Designing a minibinder against a bacterial NifU N-terminal domain

The binder covers a surface made of the target's N-terminal tail, nearby helices and a loop late in the chain. The target is a NIF system FeS cluster assembly protein with a NifU N-terminal domain. All complexes here are computer models, and all binding outcomes are predictions drawn from them.

Target: MISLYQERILDYYRNPRNRGTLSSPDFSSGMVNPSCGDAVSIQGTVKGDRVELCLFEGKGCVISQAMASMLTQQVVGKTIADIQNMDAEYMLSLLGMDLGPTRLKCALLPLEALKKGLSELRTESA

Starting binder, 93 residues: NRYAGKESLTDEEFEEIFREVEREARRNGLDVKKRFPEFIAMVLELFLSEEQFRQAWEYLGSNPKYRSYFGDNFEQARRDAEADFRALQRRRQ

Modelled complex:
Amino acid sequence: MISLYQERILDYYRNPRNRGTLSSPDFSSGMVNPSCGDAVSIQGTVKGDRVELCLFEGKGCVISQAMASMLTQQVVGKTIADIQNMDAEYMLSLLGMDLGPTRLKCALLPLEALKKGLSELRTESA
Amino acid sequence: NRYAGKESLTDEEFEEIFREVEREARRNGLDVKKRFPEFIAMVLELFLSEEQFRQAWEYLGSNPKYRSYFGDNFEQARRDAEADFRALQRRRQ
């Protein structure tokens, strides 16, 4: 019997945590993988230099959607600097499986959307 | 892996693999037509030798049923899968 995905990954895909949108986000951005049409948008709020809330919407393969749900849970309470230092190795360890370059693009899509949103953040001088 | 040590597989062996991928998608409540290209690419990358991998993709392309799952994207899907396969093999060395 061939099983491609751990039960945890399928659970996140079918029962996503942090799926939704915010009415007044501090950051909001989206990314699309043009090769397969996967799309992820990430929104959230920031308090000081830390992510306070993080939600996603999207369409796509099991990997990109499950990773968006997992990532949005992981980043609550982390600093923007810590998030900007997250890389492919971090995302693969969170997923729990190794991937070739094409599937890695699916796994990284939510991280790229998040980093883009955080890099575009216009923090008021307060 | 019951295919380890074999240089080539028969059409029936490829059919068995492909049918199992279809069953796995159904078992998980997923749309077979939408998910087969994703699932089959990963199965072939993870479980086959280089020779078996090439044979599997030739068989997918020549069989109207399986080719139809890819629509117009078959050649791109094959190229992506070949690149992924080479990258994974390099990491295993």

Each round mutates the best binder so far, called the template, and is compared with it.

Round 1. What does valine 43 to glycine, in helix 2, do? Prediction: the rank is essentially unchanged, and the template stays. Valine rests against target Ile2 and Leu4, whereas glycine only grazes Leu4. That hydrophobic contact appears dispensable.

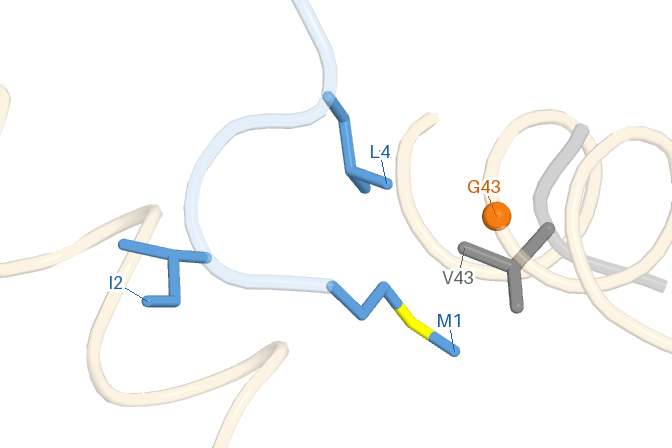
Valine 43 to glycine near target Met1, Ile2 and Leu4, with the old side chain gray, the new one orange and target residues blue. The close-ups each come from a single predicted structure, whose polar contacts are dashed; a bond that most other predictions lack is treated as absent in the text.

Round 2. How do glutamate 38 to arginine and leucine 88 to glutamine fare together? Prediction: the pair ranks lower and is dropped. In the template, Glu38 in helix 2 hydrogen-bonds to target Tyr5, and Leu88 in helix 5 lies against target Gly100. The mutant has no reliable placement, so its contacts cannot be read.

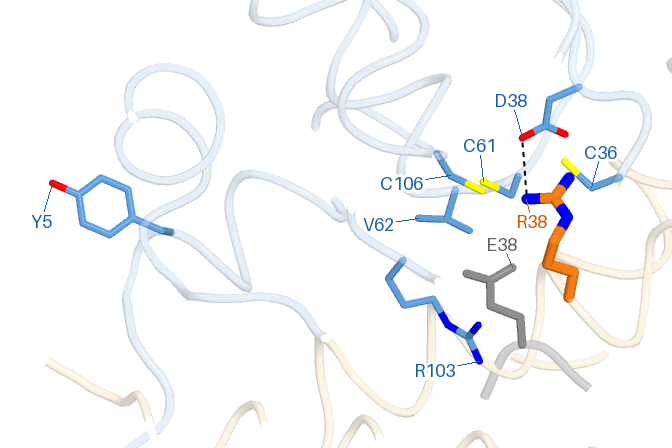
Glutamate 38 to arginine, with target Tyr5, Cys61, Val62 and Arg103.

Round 3. What follows from arginine 35 to tyrosine, in helix 2? Prediction: this design ranks higher and becomes the template. Arginine only brushes target Gly60, Cys61 and Val62; tyrosine meets target Leu10, plausibly a good hydrophobic partner for a ring. The binder shifts, and its Glu38 exchanges the bond to target Tyr5 for contact with Val62.

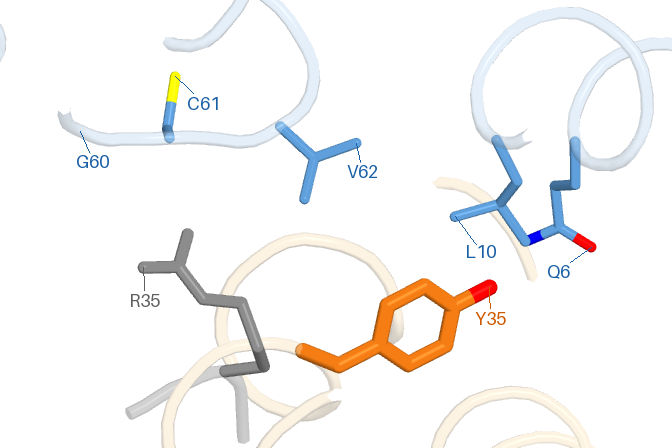
Arginine 35 to tyrosine, with target Leu10, Gly60, Cys61 and Val62.

Round 4. How does asparagine 28 to arginine, in helix 1, compare? Prediction: binding is worse, and the template stands. Both residues touch target Leu10 and bond through their backbone to Arg14. Arginine also reaches the target's Tyr5 backbone, but the binder moves and its Glu38 loses a bond to the target's Ile63 backbone. The longer side chain may disturb the fit.

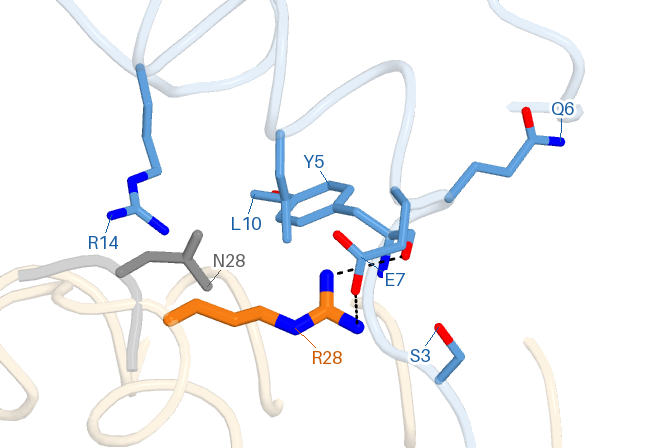
Asparagine 28 to arginine, with target Tyr5, Leu10 and Arg14.

Round 5. What about glutamate 38 to lysine with phenylalanine 47 to histidine, both in helix 2? Prediction: the pair ranks far lower and is discarded. Glu38 accepts hydrogen bonds from the backbone of target Val62 and Ile63, which lysine's side chain cannot do; Phe47 hardly reaches target Met1. Charge reversal is a plausible cause, but the mutant's placement is uncertain and neither mutation is isolated.

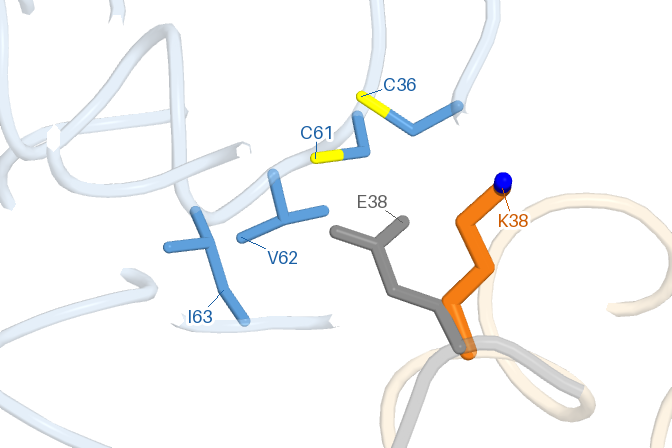
Glutamate 38 to lysine, with target Cys61, Val62 and Ile63.

Round 6. What comes of glutamate 13 to aspartate, alanine 81 to serine and alanine 83 to glutamate? Prediction: the rank holds about level, so nothing carries forward. These positions, in helices 1 and 5, make no lasting target contact before or after, which probably explains their tolerance.

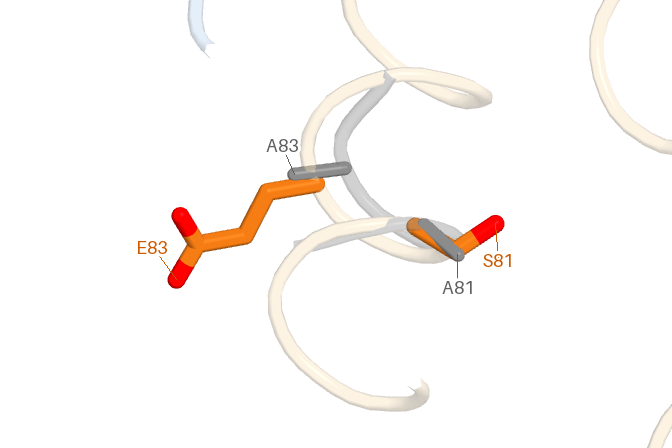
Alanine 81 to serine and alanine 83 to glutamate, with no target residue close enough to draw.

Round 7. Where does glutamate 24 to phenylalanine, in helix 1, land? Prediction: it ranks lower and is set aside. Glutamate touches target Ile2 and Leu10, while the ring keeps only Leu10. Binder Asp84 also loses its salt bridge to target Arg103. Hydrophobic neighbors do not guarantee that a hydrophobic replacement helps.

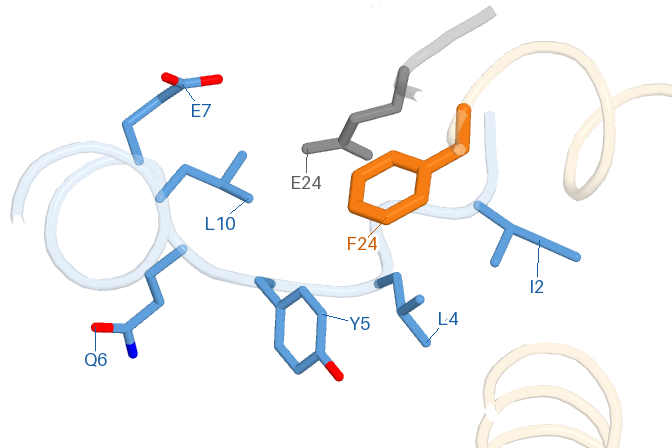
Glutamate 24 to phenylalanine, with target Ile2, Leu4 and Leu10.

Round 8. How does helix 2 respond to lysine 34 to glutamate, valine 43 to alanine and phenylalanine 47 to asparagine? Prediction: binding is much the same, and the template remains. Position 34 loses its hydrogen bond to the target's Gly60 backbone, while Asn47 gains one to the Ser3 backbone. Position 43 still just skims the target's tail. Gains and losses may cancel.

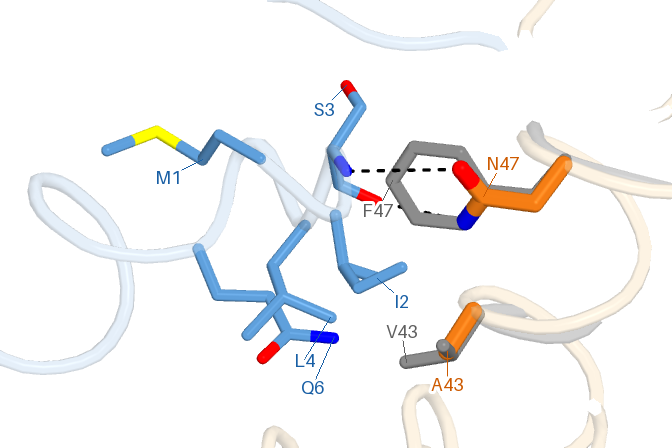
Phenylalanine 47 to asparagine and valine 43 to alanine, with target Ile2, Ser3 and Leu4.

Round 9. What happens with alanine 41 to serine, phenylalanine 47 to asparagine and alanine 83 to glutamate? Prediction: the trio binds better and becomes the template. In helix 2, Ser41 hydrogen-bonds to target Arg103, which alanine scarcely touched, and Asn47 has no stable contact. Glu83 newly meets target Pro101. The serine bond is an attractive explanation, but no variant tests it alone.

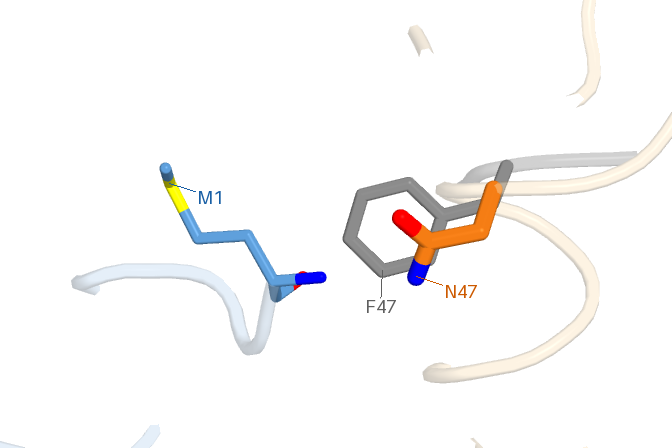
Phenylalanine 47 to asparagine, with target Met1.

Round 10. What is the effect of tyrosine 35 to arginine? Prediction: the design ranks far lower, so tyrosine stays. Arginine gives up target Leu10 for a salt bridge with target Asp38, a bond to the Gly60 backbone and contact with Cys61. Binder Ser41 also loses its bond to target Arg103. As in round 3, the ring seems to suit this site better, despite arginine's polar contacts.

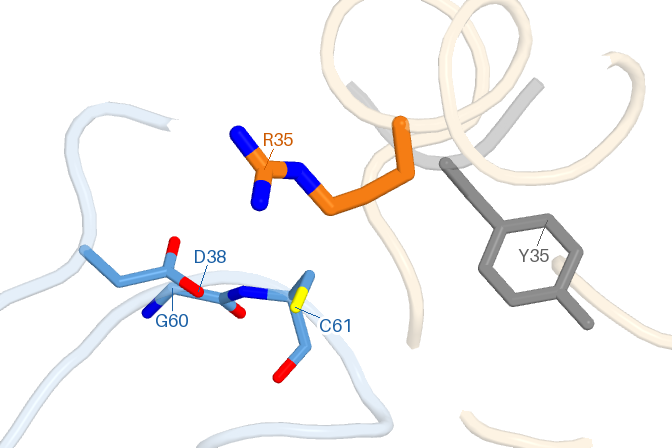
Tyrosine 35 to arginine, with the old binder laid onto the new pose, near target Asp38, Gly60 and Cys61.

Round 11. How do asparagine 47 to leucine, alanine 56 to methionine and leucine 88 to methionine perform? Prediction: they bind worse and are not kept. Positions 47 and 56, the latter in helix 3, remain out of steady contact. Leu88 spans target Asp98, Leu99 and Gly100, but methionine reaches only Leu99, and the binder shifts. Reduced coverage of this loop may contribute.

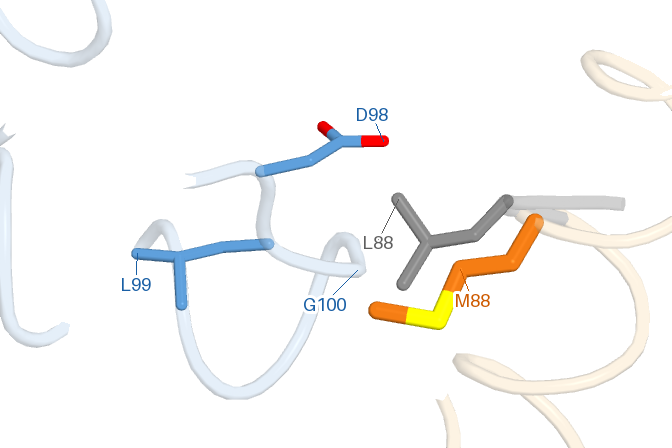
Leucine 88 to methionine, with target Asp98, Leu99 and Gly100.

Round 12. What results from glutamate 38 to aspartate, aspartate 80 to threonine and arginine 91 to leucine? Prediction: the set ranks much lower and is dropped. The shorter acid at binder position 38 loses the bonds to the backbone of target Val62 and Ile63. In helix 5, position 80 still touches target Thr102, but Leu91 forfeits arginine's salt bridge to target Asp98 and its bond to the Leu99 backbone. Either site's losses could be responsible.

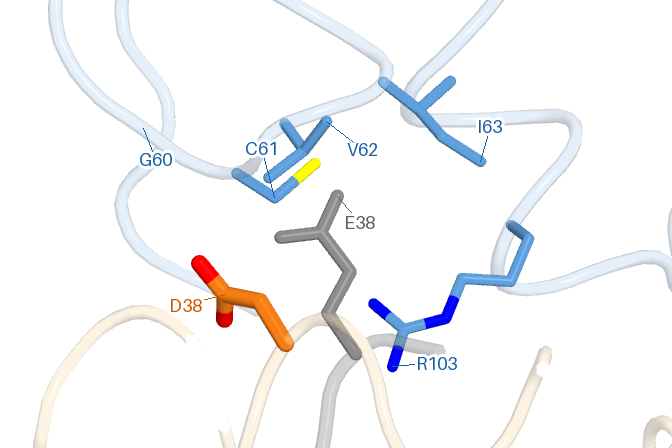
Glutamate 38 to aspartate, with target Cys61, Val62, Ile63 and Arg103.

Round 13. What does alanine 25 to valine, in helix 1, change? Prediction: it ranks higher, giving a new template. Neither residue has steady target contact, so the effect is presumably indirect, perhaps through packing within the binder. Binder Tyr35 now lies against and hydrogen-bonds to target Tyr13, and Glu38 regains its bond to target Tyr5.

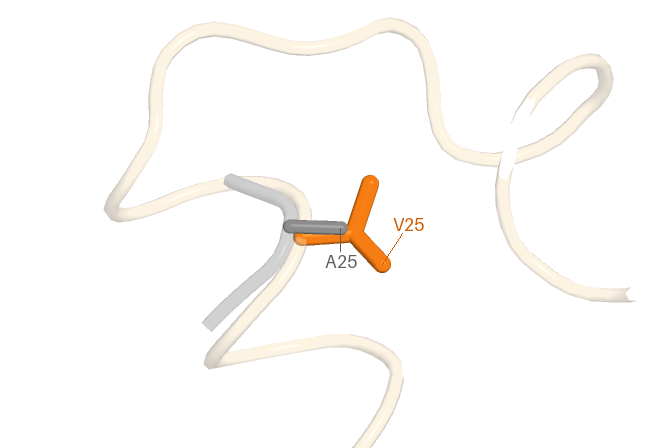
Alanine 25 to valine, with no target residue near enough to show.

Round 14. How does glutamate 24 to glutamine turn out? Prediction: binding is far worse, and glutamate is retained. Both side chains rest on target Leu4, and little else changes. The mutation removes a negative charge, as phenylalanine did in round 7, but the contacts do not explain so large a drop.

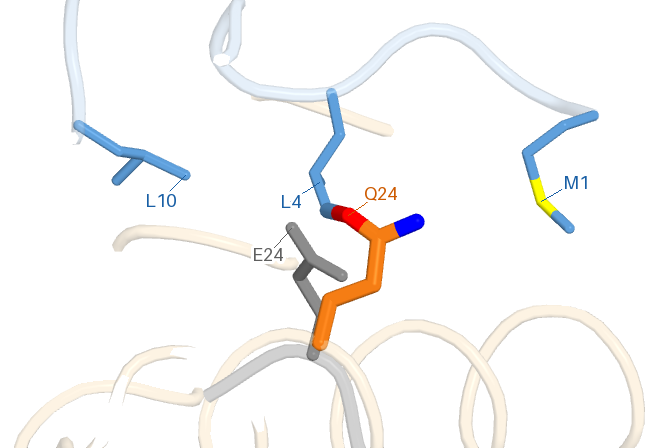
Glutamate 24 to glutamine, with target Met1, Leu4 and Leu10.

Round 15. What about glutamate 38 to isoleucine? Prediction: it ranks far below the template, which stays. Glutamate hydrogen-bonds to target Tyr5 and the Val62 backbone, and touches Cys61. Isoleucine's side chain cannot form such bonds, a likely reason, though the mutant yields no dependable complex to inspect.

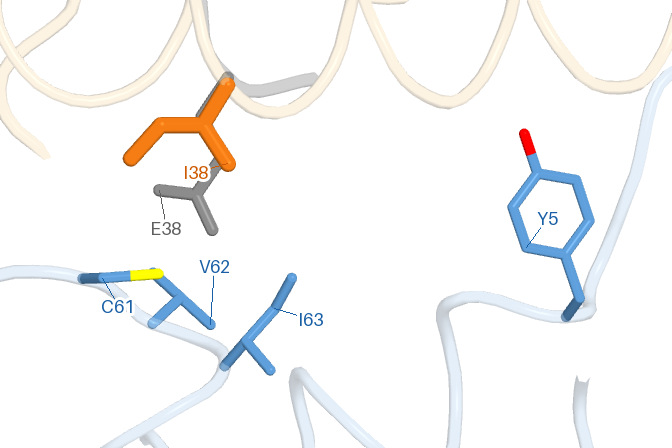
Glutamate 38 to isoleucine, with target Tyr5, Cys61, Val62 and Ile63.

Round 16. How do lysine 34 to glutamate and valine 43 to alanine fare on this template? Prediction: the pair binds better and is carried forward. Position 34 has no steady contact either way, and Ala43 keeps target Leu4 while releasing Ile2. Binder Arg27 gains a salt bridge to target Glu7, and Glu20 bonds to the target's Ile2 backbone. Both mutations were in round 8's neutral set, so context seems to matter; Lys34 then had a bond to lose.

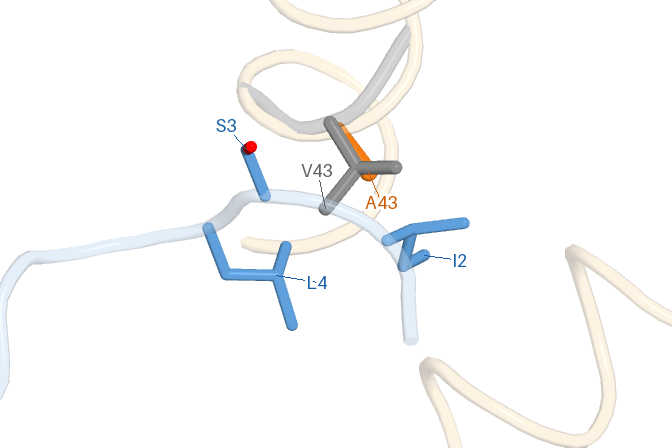
Valine 43 to alanine, with target Ile2, Ser3 and Leu4.

Round 17. Where does glutamate 38 to phenylalanine rank? Prediction: far lower, leaving the template in place. The ring lies against target Val62 and Ile63 but loses the hydrogen bonds to Tyr5 and the Val62 backbone. Hydrophobic contact apparently cannot replace them.

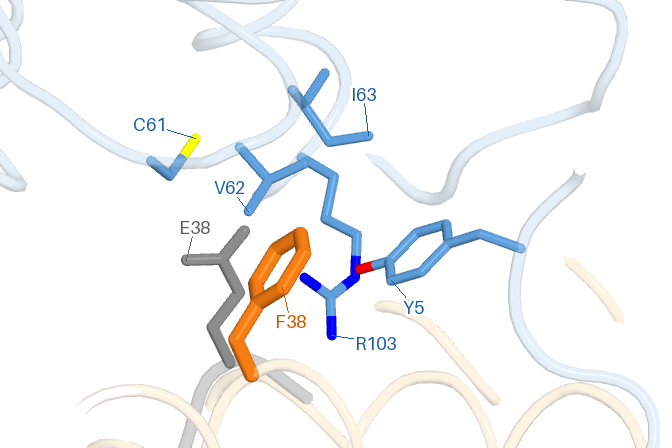
Glutamate 38 to phenylalanine, with target Tyr5, Val62 and Ile63.

The best design comes from round 16 and is predicted to bind far better than the start, with a confidently modeled interface. Its new residues are Val25, Glu34, Tyr35, Ser41, Ala43, Asn47 and Glu83.

Final binder: NRYAGKESLTDEEFEEIFREVEREVRRNGLDVKEYFPEFISMALELNLSEEQFRQAWEYLGSNPKYRSYFGDNFEQARRDAEEDFRALQRRRQ

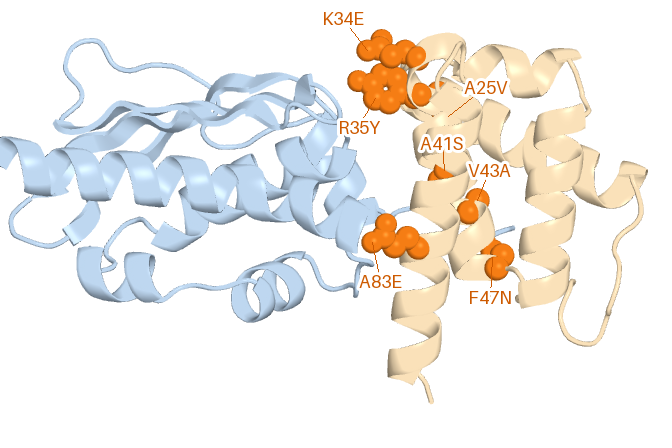
The final complex, with the target pale blue, the binder pale orange and side chains that differ from the start as orange spheres.

What does this target want? Above all, the predictions favor glutamate at binder position 38, with the reach and chemistry to bond to target Tyr5 and the Val62 backbone. They favor tyrosine at 35, against target Tyr13, and a compact asparagine at 28, beside target Leu10 and Arg14. Glutamate is preferred at 24 despite nearby target Glu7, which pairs with binder Arg27. Valine at 25 seems to help indirectly.

In the final model, binder Phe39, Met42 and Leu46 supply hydrophobic cover around target Leu4 and Tyr5, and a small residue suffices at 43. Binder Glu20 and Asn47 bond to the backbone of the target's tail, while Ser41 and Glu45 engage target Arg103. Binder Asp84, Leu88 and Arg91 hold the target from Asp98 to Thr102, although none is tested alone.

The predictions argue against arginine at 28 or 35, removing the charge at 24, and any of the tested replacements for Glu38.